Target, general transcription and DNA repair factor IIH subunit TFB5 from Linum: MVGNASTEGVFIACDILMAQLIIHMNDLKAPSEKFIVRVLDEKHLFVLPDAAGMIRKAISKSRKQNSFQRPS

Starting binder, a 90-residue minibinder: SRPIRFSIDPDDDDEVSENVRRVLRAMGIDVNVEEFIRLLKRKRFSLTGEVDEDGIVIRRVREPEENLEEVLRFGIRLADAMVRVYEEAQ

Computed backbone of the complex, before any changes:
């Protein structure tokens, strides 16, 4: 029995600043909670499937904070 | 505004969506698109993806193999093509 798990993950393509945010989020995780499998380049990451929701929310939140329609 | 979705499922014998073909053509795989899709299915490549203003989420499920690096490089080309198809549709 070889302990080969299927390689499954989520491919993330985003701008450079967003990739830096995601890498920073990963750096803050405890070793058992790291979620980045591979940093492919400055705009491309391969992450564990369980992290996809968290990452999508972080990207969406960041875009809303940087996009002003009207101040309240 | 609306996401563009595509999928390749190795267990599905149905036709592949036009979005998948458009993406492959944008990658320069326009002469042999059908043969390339058959190759992906033979390798058990499973891919679902969407692109919107927030980014791209691509899932891949496959048996363990030593070619992960090659698959991830392909993923970069695929993601760039998906963005181009999305931008052309807006």
């Amino acid at each position: 029995m070889v302990g080969n798990a299927s390689t499954e993950g989520v491919f993330i393509a985003c701008d450079i600043l967003m990739a830096q945010l995601i890498i920073h989020m990963n750096d803050l995780k405890a070793p058992s909670e790291k979620f980045i499998v591979r940093v492919l380049d400055e705009k491309h990451l391969f992450v564990l499937p369980d992290a996809a929701g968290m990452i999508r929310k972080a990207i969406s939140k960041s875009r809303k904070q940087n996009s002003f329609q009207r101040p309240s | 505004s609306r996401p563009i979705r595509f999928s390749i499922d190795p267990d599905d014998d149905d036709e592949v969506s036009e979005n998948v073909r458009r993406v492959l053509r944008a990658m320069g795989i326009d002469v042999n698109v059908e043969e390339f899709i058959r190759l992906l299915k033979r390798k058990r490549f499973s891919l679902t993806g969407e692109v919107d203003e927030d980014g791209i989420v691509i899932r891949r499920v496959r048996e363990p193999e030593e070619n992960l690096e090659e698959v991830l490089r392909f993923g970069i080309r695929l993601a760039d093509a998906m963005v181009r198809v999305y931008e052309e549709a807006q």

The site centers on target strand residues S6 to A13, R38, L40, D41, H44 and F46, bordered by loop residues N4, A5 and C14 and helix residues R56, I59 and R63. All structures and outcomes here reflect a prediction model's view of the interface, not laboratory measurements.

Each candidate edits the parent, the best binder so far. The first parent has no reliable placement on the target.

## Candidate 1

What do E53D, in a binder loop, and L72I, in helix 3, do? Neither original residue has contacts that can be assigned.

Result: The pair is predicted to destabilize the complex. The binder remains unplaced, so contacts offer no explanation.

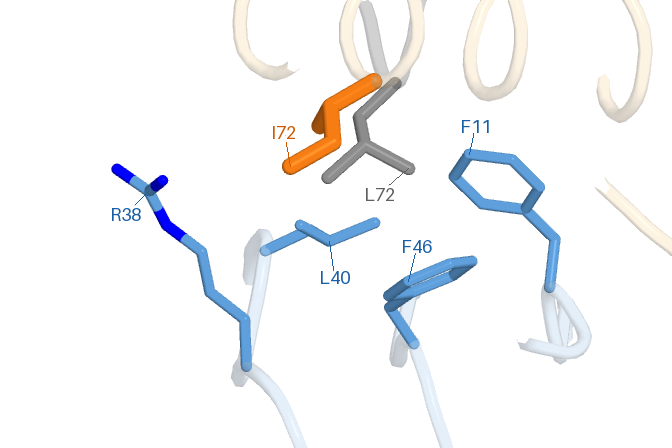
Binder edit L72I near target F11, R38, L40 and F46, with the old side chain gray, the new one orange and target residues blue. Each close-up shows one of several predicted models, with close polar atoms joined by dashes; the text follows the consensus of the predictions, so the two can differ.

## Candidate 2

How do V57T and R60Y, both in strand 3, fare? The old residues have no known partners.

Result: The complex is predicted to be less stable. Again no dependable pose emerges to suggest why.

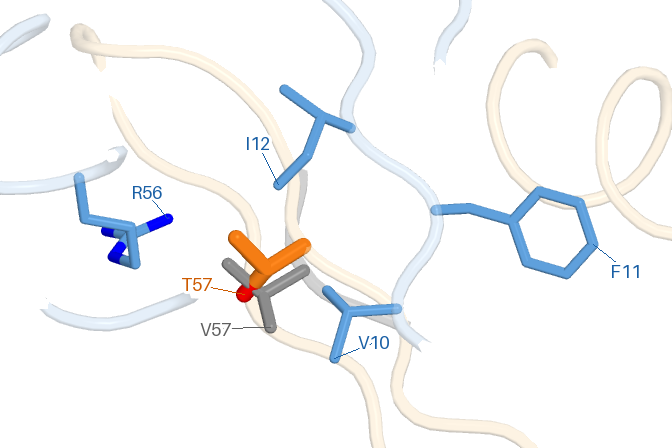
V57T near target V10, F11, I12 and R56.

## Candidate 3

What follows from R2V, in a loop, and E63A, in strand 3? Each removes a charge from the still unplaced binder.

Result: These edits are predicted to stabilize the complex, and both are carried forward. The binder now settles with strand 3 along the target's strand, and binder A63 forms a backbone hydrogen bond with target T7. Binder V2 makes no lasting contact, so alanine may be what eases strand pairing, though neither edit is tested alone.

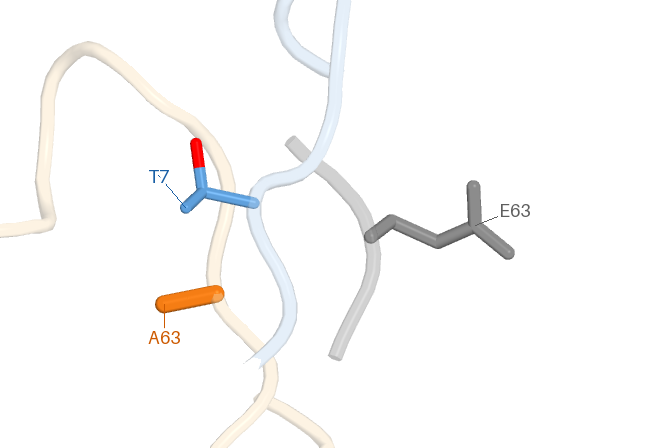
E63A beside target T7, with the old binder laid onto the new pose.

## Candidate 4

What about V61R in strand 3 with A79F in helix 3? Binder V61 pairs its backbone with target G9 and rests against target F46, while binder A79 touches target F11.

Result: The prediction is a strongly destabilized complex, with no reliable pose. Charge beside one aromatic ring, or extra bulk against the other, may disrupt a close hydrophobic fit.

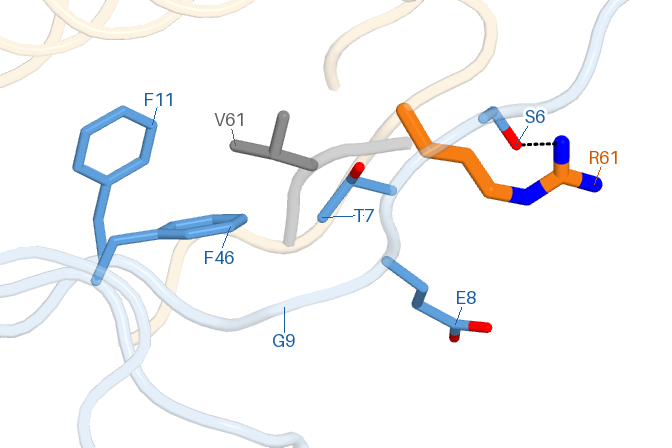
V61R among target S6, T7, E8, G9, F11 and F46.

## Candidate 5

How does the complex respond to I56L in strand 3 and L72M in helix 3? Binder I56 lies against target C14 and I59, and binder L72 against target L40 and F46.

Result: The pair is predicted to destabilize it, and the pose becomes uncertain. Both edits preserve hydrophobic character, so side-chain shape probably matters at one or both positions.

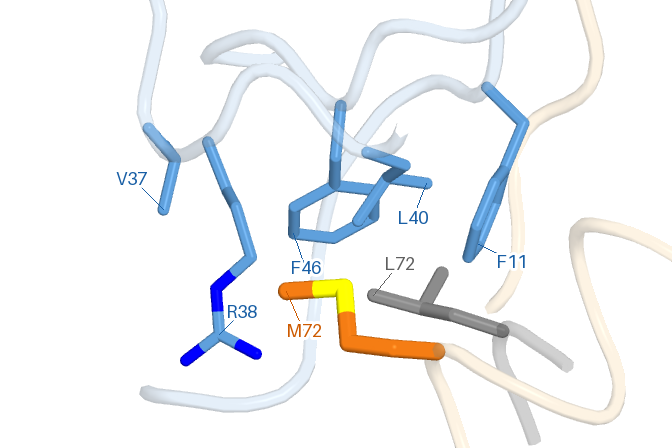
L72M near target F11, V37, R38, L40 and F46.

## Candidate 6

What happens with E65T and E66D, at the start of helix 3? Binder E65 hydrogen-bonds to target A5 through their backbones, while binder E66 has no regular partner.

Result: Predicted stability falls, and the binder loses its defined placement. Threonine and aspartate both favor helices less than glutamate does, which might unsettle this junction.

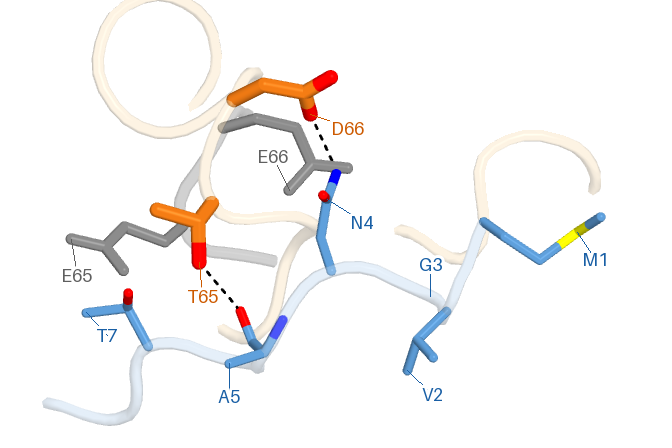
E65T and E66D beside target residues M1 to A5 and T7.

## Candidate 7

What comes of A63I in strand 3 and E65W in helix 3? Binder A63 and E65 make backbone hydrogen bonds with target T7 and A5, respectively.

Result: Together they are predicted to destabilize the complex greatly, leaving no trustworthy pose. Either larger side chain could keep the backbones from meeting.

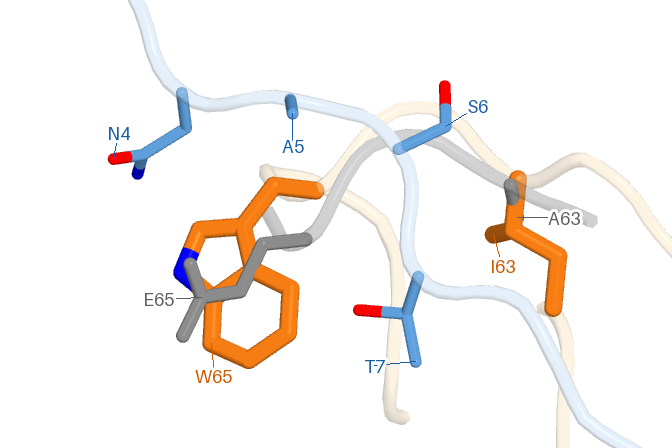
E65W and A63I beside target N4, A5, S6 and T7.

## Candidate 8

Where do D52Q in strand 2 and A63G in strand 3 lead? Binder D52 forms a salt bridge with target R63, and binder A63 pairs with target T7.

Result: A large destabilization is predicted, and the pose is no longer clear. Glutamine gives up the charge behind the salt bridge, and glycine may make the strand too flexible. Either could be responsible.

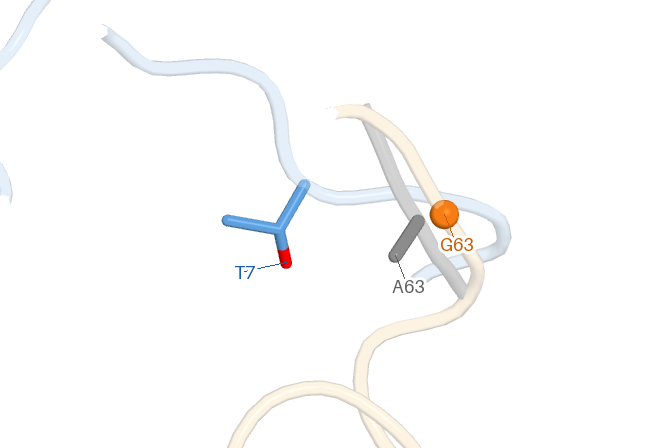
A63G beside target T7.

## Candidate 9

What do R59M and P64L, both in strand 3, bring? Binder R59 pairs its backbone with target F11 and leans on that residue. Binder P64 only grazes target A5 and S6.

Result: They are predicted to stabilize the complex greatly, and both enter the parent. Binder M59 keeps the same contacts with target F11, and binder L64 rests on target N4. Elsewhere, binder I76 gains contact with target L40, while binder E50 loses its salt bridge to target R56.

Methionine plausibly suits the aromatic surface better than charged arginine, and replacing proline may free the strand's end to fit the target. Their separate contributions are unknown.

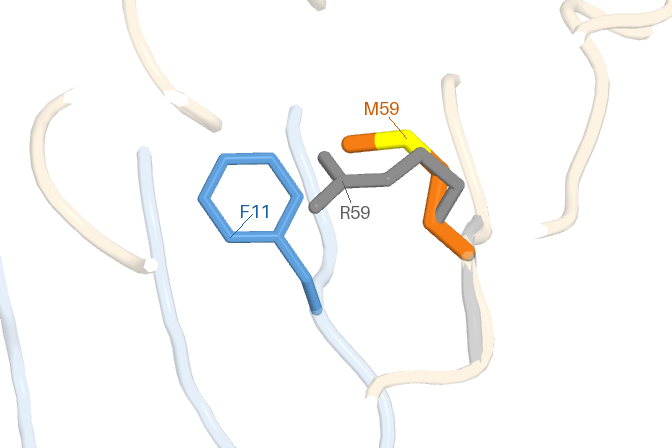
R59M beside target F11.

## Candidate 10

What is the effect of S7T in strand 1 and E69D in helix 3? Binder S7 has no persistent contact, while binder E69 forms a salt bridge with target R38.

Result: Predicted stability is essentially unchanged, so the parent stays. The new threonine makes no lasting contact either, and binder D69 keeps the bridge. The shorter acid apparently still reaches the flexible arginine.

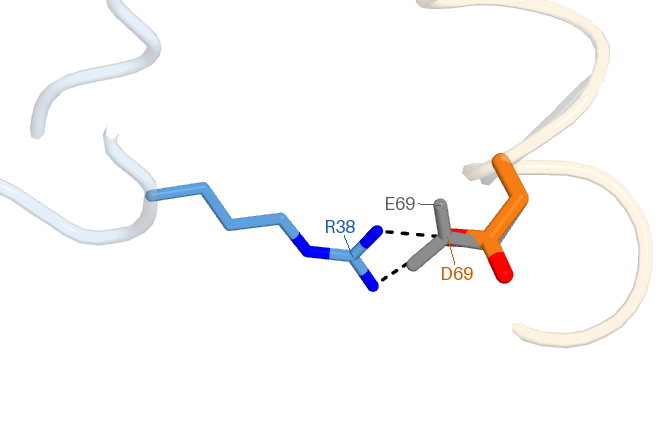
E69D beside target R38.

## Candidate 11

How do E66A and E69R in helix 3 compare with the parent? Binder E66 brushes target N4, and binder E69 is the charged partner of target R38.

Result: The complex is predicted to be about as stable, and the edits are not kept. Neither new residue holds a target contact. Since even reversing the charge is tolerated, this salt bridge seems to contribute little.

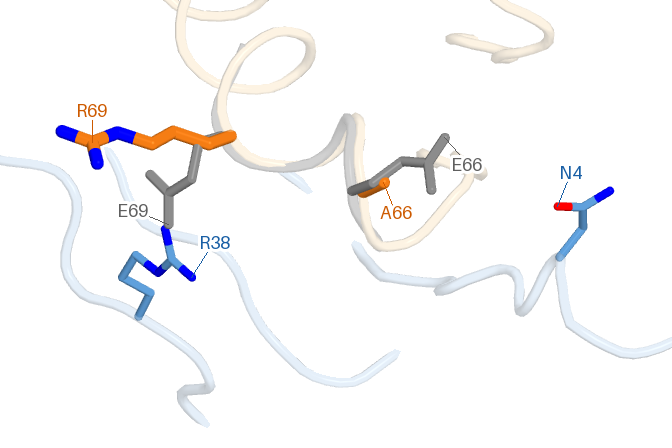
E69R and E66A near target N4 and R38.

## Candidate 12

What changes with A63K in strand 3 and L72P in helix 3? Binder A63 pairs with target T7, and binder L72 sits against target L40 and F46.

Result: The edits are predicted to destabilize the complex sharply. Binder K63 retains the backbone bond, but binder P72 loses touch with the target and the pose shifts. The contacts of binder E65 with target A5, binder L68 with target F46, and binder I76 with target F11 disappear.

Instead, binder M27's backbone bonds to target H44, and binder L78 meets target E8 and F46. Proline probably distorts the helix, though lysine may share the blame.

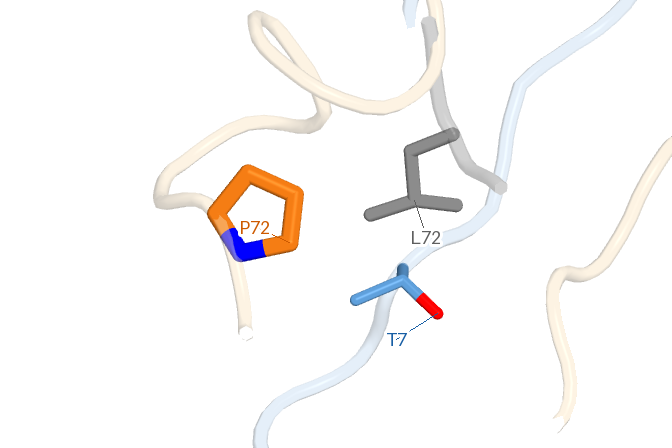
L72P with target T7 drawn and the old binder laid onto the new pose.

## Candidate 13

How do E65L and E66N in helix 3 turn out? Binder E65 lies against target A5 and bonds to its backbone, while binder E66 lightly touches target N4.

Result: Predicted stability holds roughly level, and the parent stands. Binder L65 preserves the contacts with target A5 and also reaches target T7. Binder N66 hydrogen-bonds to the backbone of target G3. The target's terminal segment may be too flexible to reward added contacts.

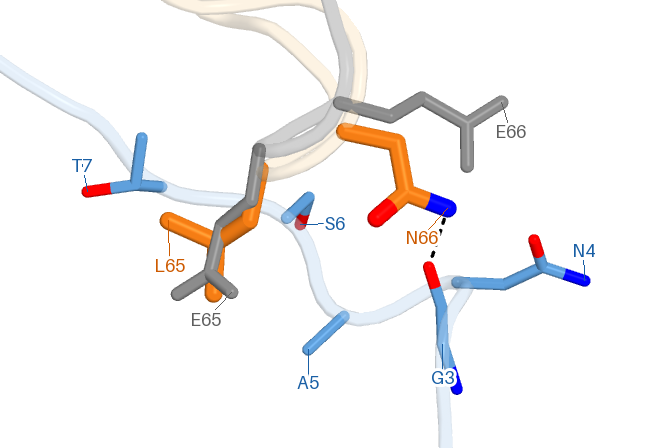
E65L and E66N beside target residues G3 to T7.

## Candidate 14

What do I56T and A63E do to strand 3? Binder I56 nestles against target C14 and I59, and binder A63 pairs with target T7.

Result: The complex is predicted to be much less stable. Binder T56 only skims target A13, C14 and I59. Binder E63 still bonds to target T7, but binder E65 loses its backbone bond with target A5. Poorer hydrophobic cover at one end of the strand and looser pairing beyond the other may both contribute.

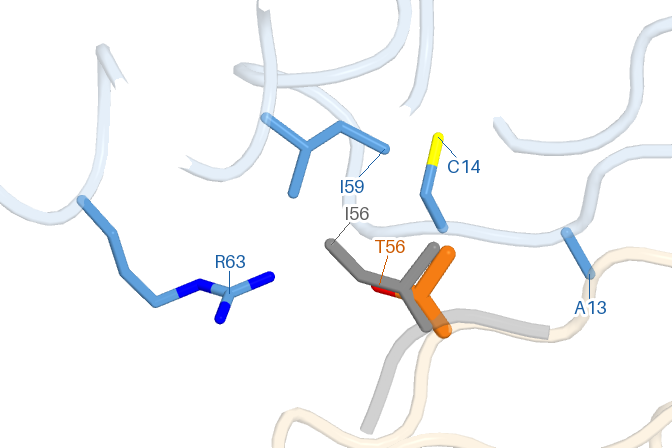
I56T near target A13, C14, I59 and R63.

## Candidate 15

What happens when helix 3 takes E69P and L72I? Binder E69 forms the salt bridge with target R38, and binder L72 contacts target L40 and F46.

Result: No real change in stability is predicted, and neither edit is adopted. Binder P69 gives up the bridge, while binder I72 keeps both hydrophobic partners. Binder R62 gains contact with target S6, and binder V61 loses target F46.

Proline may be easier to accommodate this early in the helix. L72I also appears in candidate 1, but with a different parent and companion edit, so that outcome cannot be pinned on it.

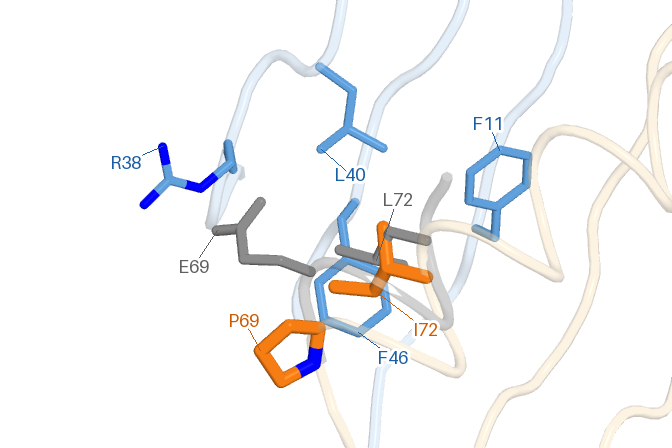
L72I and E69P near target F11, R38, L40 and F46.

## Candidate 16

What about tyrosines in strand 3, through I56Y and R62Y? Binder I56 touches target C14 and I59, and binder R62 lies against target E8.

Result: The predicted complex is about equally stable, so the parent is retained. Binder Y56 keeps the old partners, adds target M18 and D15, and hydrogen-bonds to the latter. Binder Y62 rests on target S6 instead of E8, and binder I58 gains target I12. The contacts do not explain why this broader coverage brings no net gain.

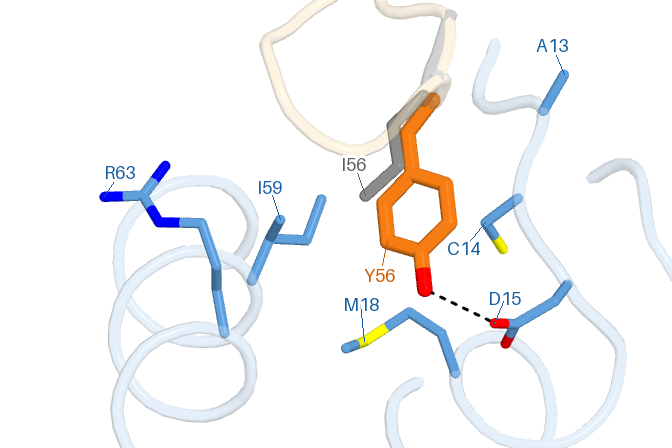
I56Y among target A13, C14, D15, M18, I59 and R63.

## The best design

Candidate 9 is the best overall, carrying R2V, R59M, E63A and P64L. It has a confidently modelled interface and is predicted to form a far more stable complex than the starting binder.

Its sequence: SVPIRFSIDPDDDDEVSENVRRVLRAMGIDVNVEEFIRLLKRKRFSLTGEVDEDGIVIMRVRALEENLEEVLRFGIRLADAMVRVYEEAQ

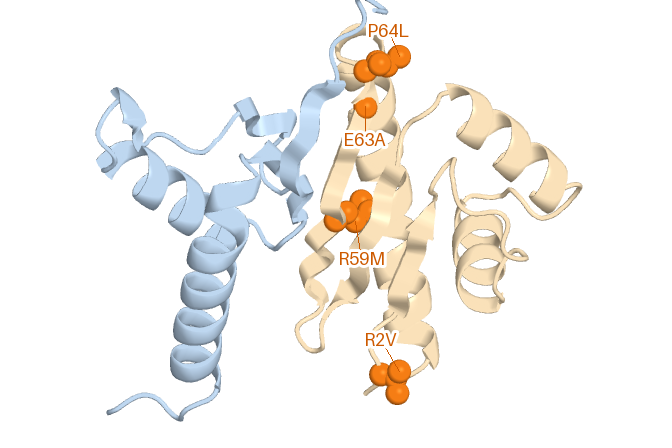
The whole final complex, with the target pale blue, the binder pale orange and side chains that differ from the start as orange spheres.

## What does this target want?

The predictions favor a binder that extends the target's sheet. Binder V57, M59, V61, A63 and E65 pair their backbones with target A13, F11, G9, T7 and A5, respectively. Methionine at binder position 59 and leucine at 64 are favored together. Alanine is the safest choice at 63, as every replacement fares much worse, though always alongside another edit.

They also favor hydrophobic side chains over target F11, L40 and F46, supplied by binder M59, V61, L68, L72, I76 and A79. Position 72 accepts leucine or isoleucine. Position 56 seems to need a substantial nonpolar surface against target C14 and I59, from isoleucine or tyrosine. Binder positions 66 and 69 are more permissive, and the salt bridge to target R38 appears optional.

Judging from paired edits, the changes to avoid in the binder are charge at 61, bulk at 79, proline at 72, threonine at 56, and threonine or tryptophan at 65. Even the conservative pairing of I56L with L72M is disfavored, and extra contacts at the rim do not by themselves improve predicted stability.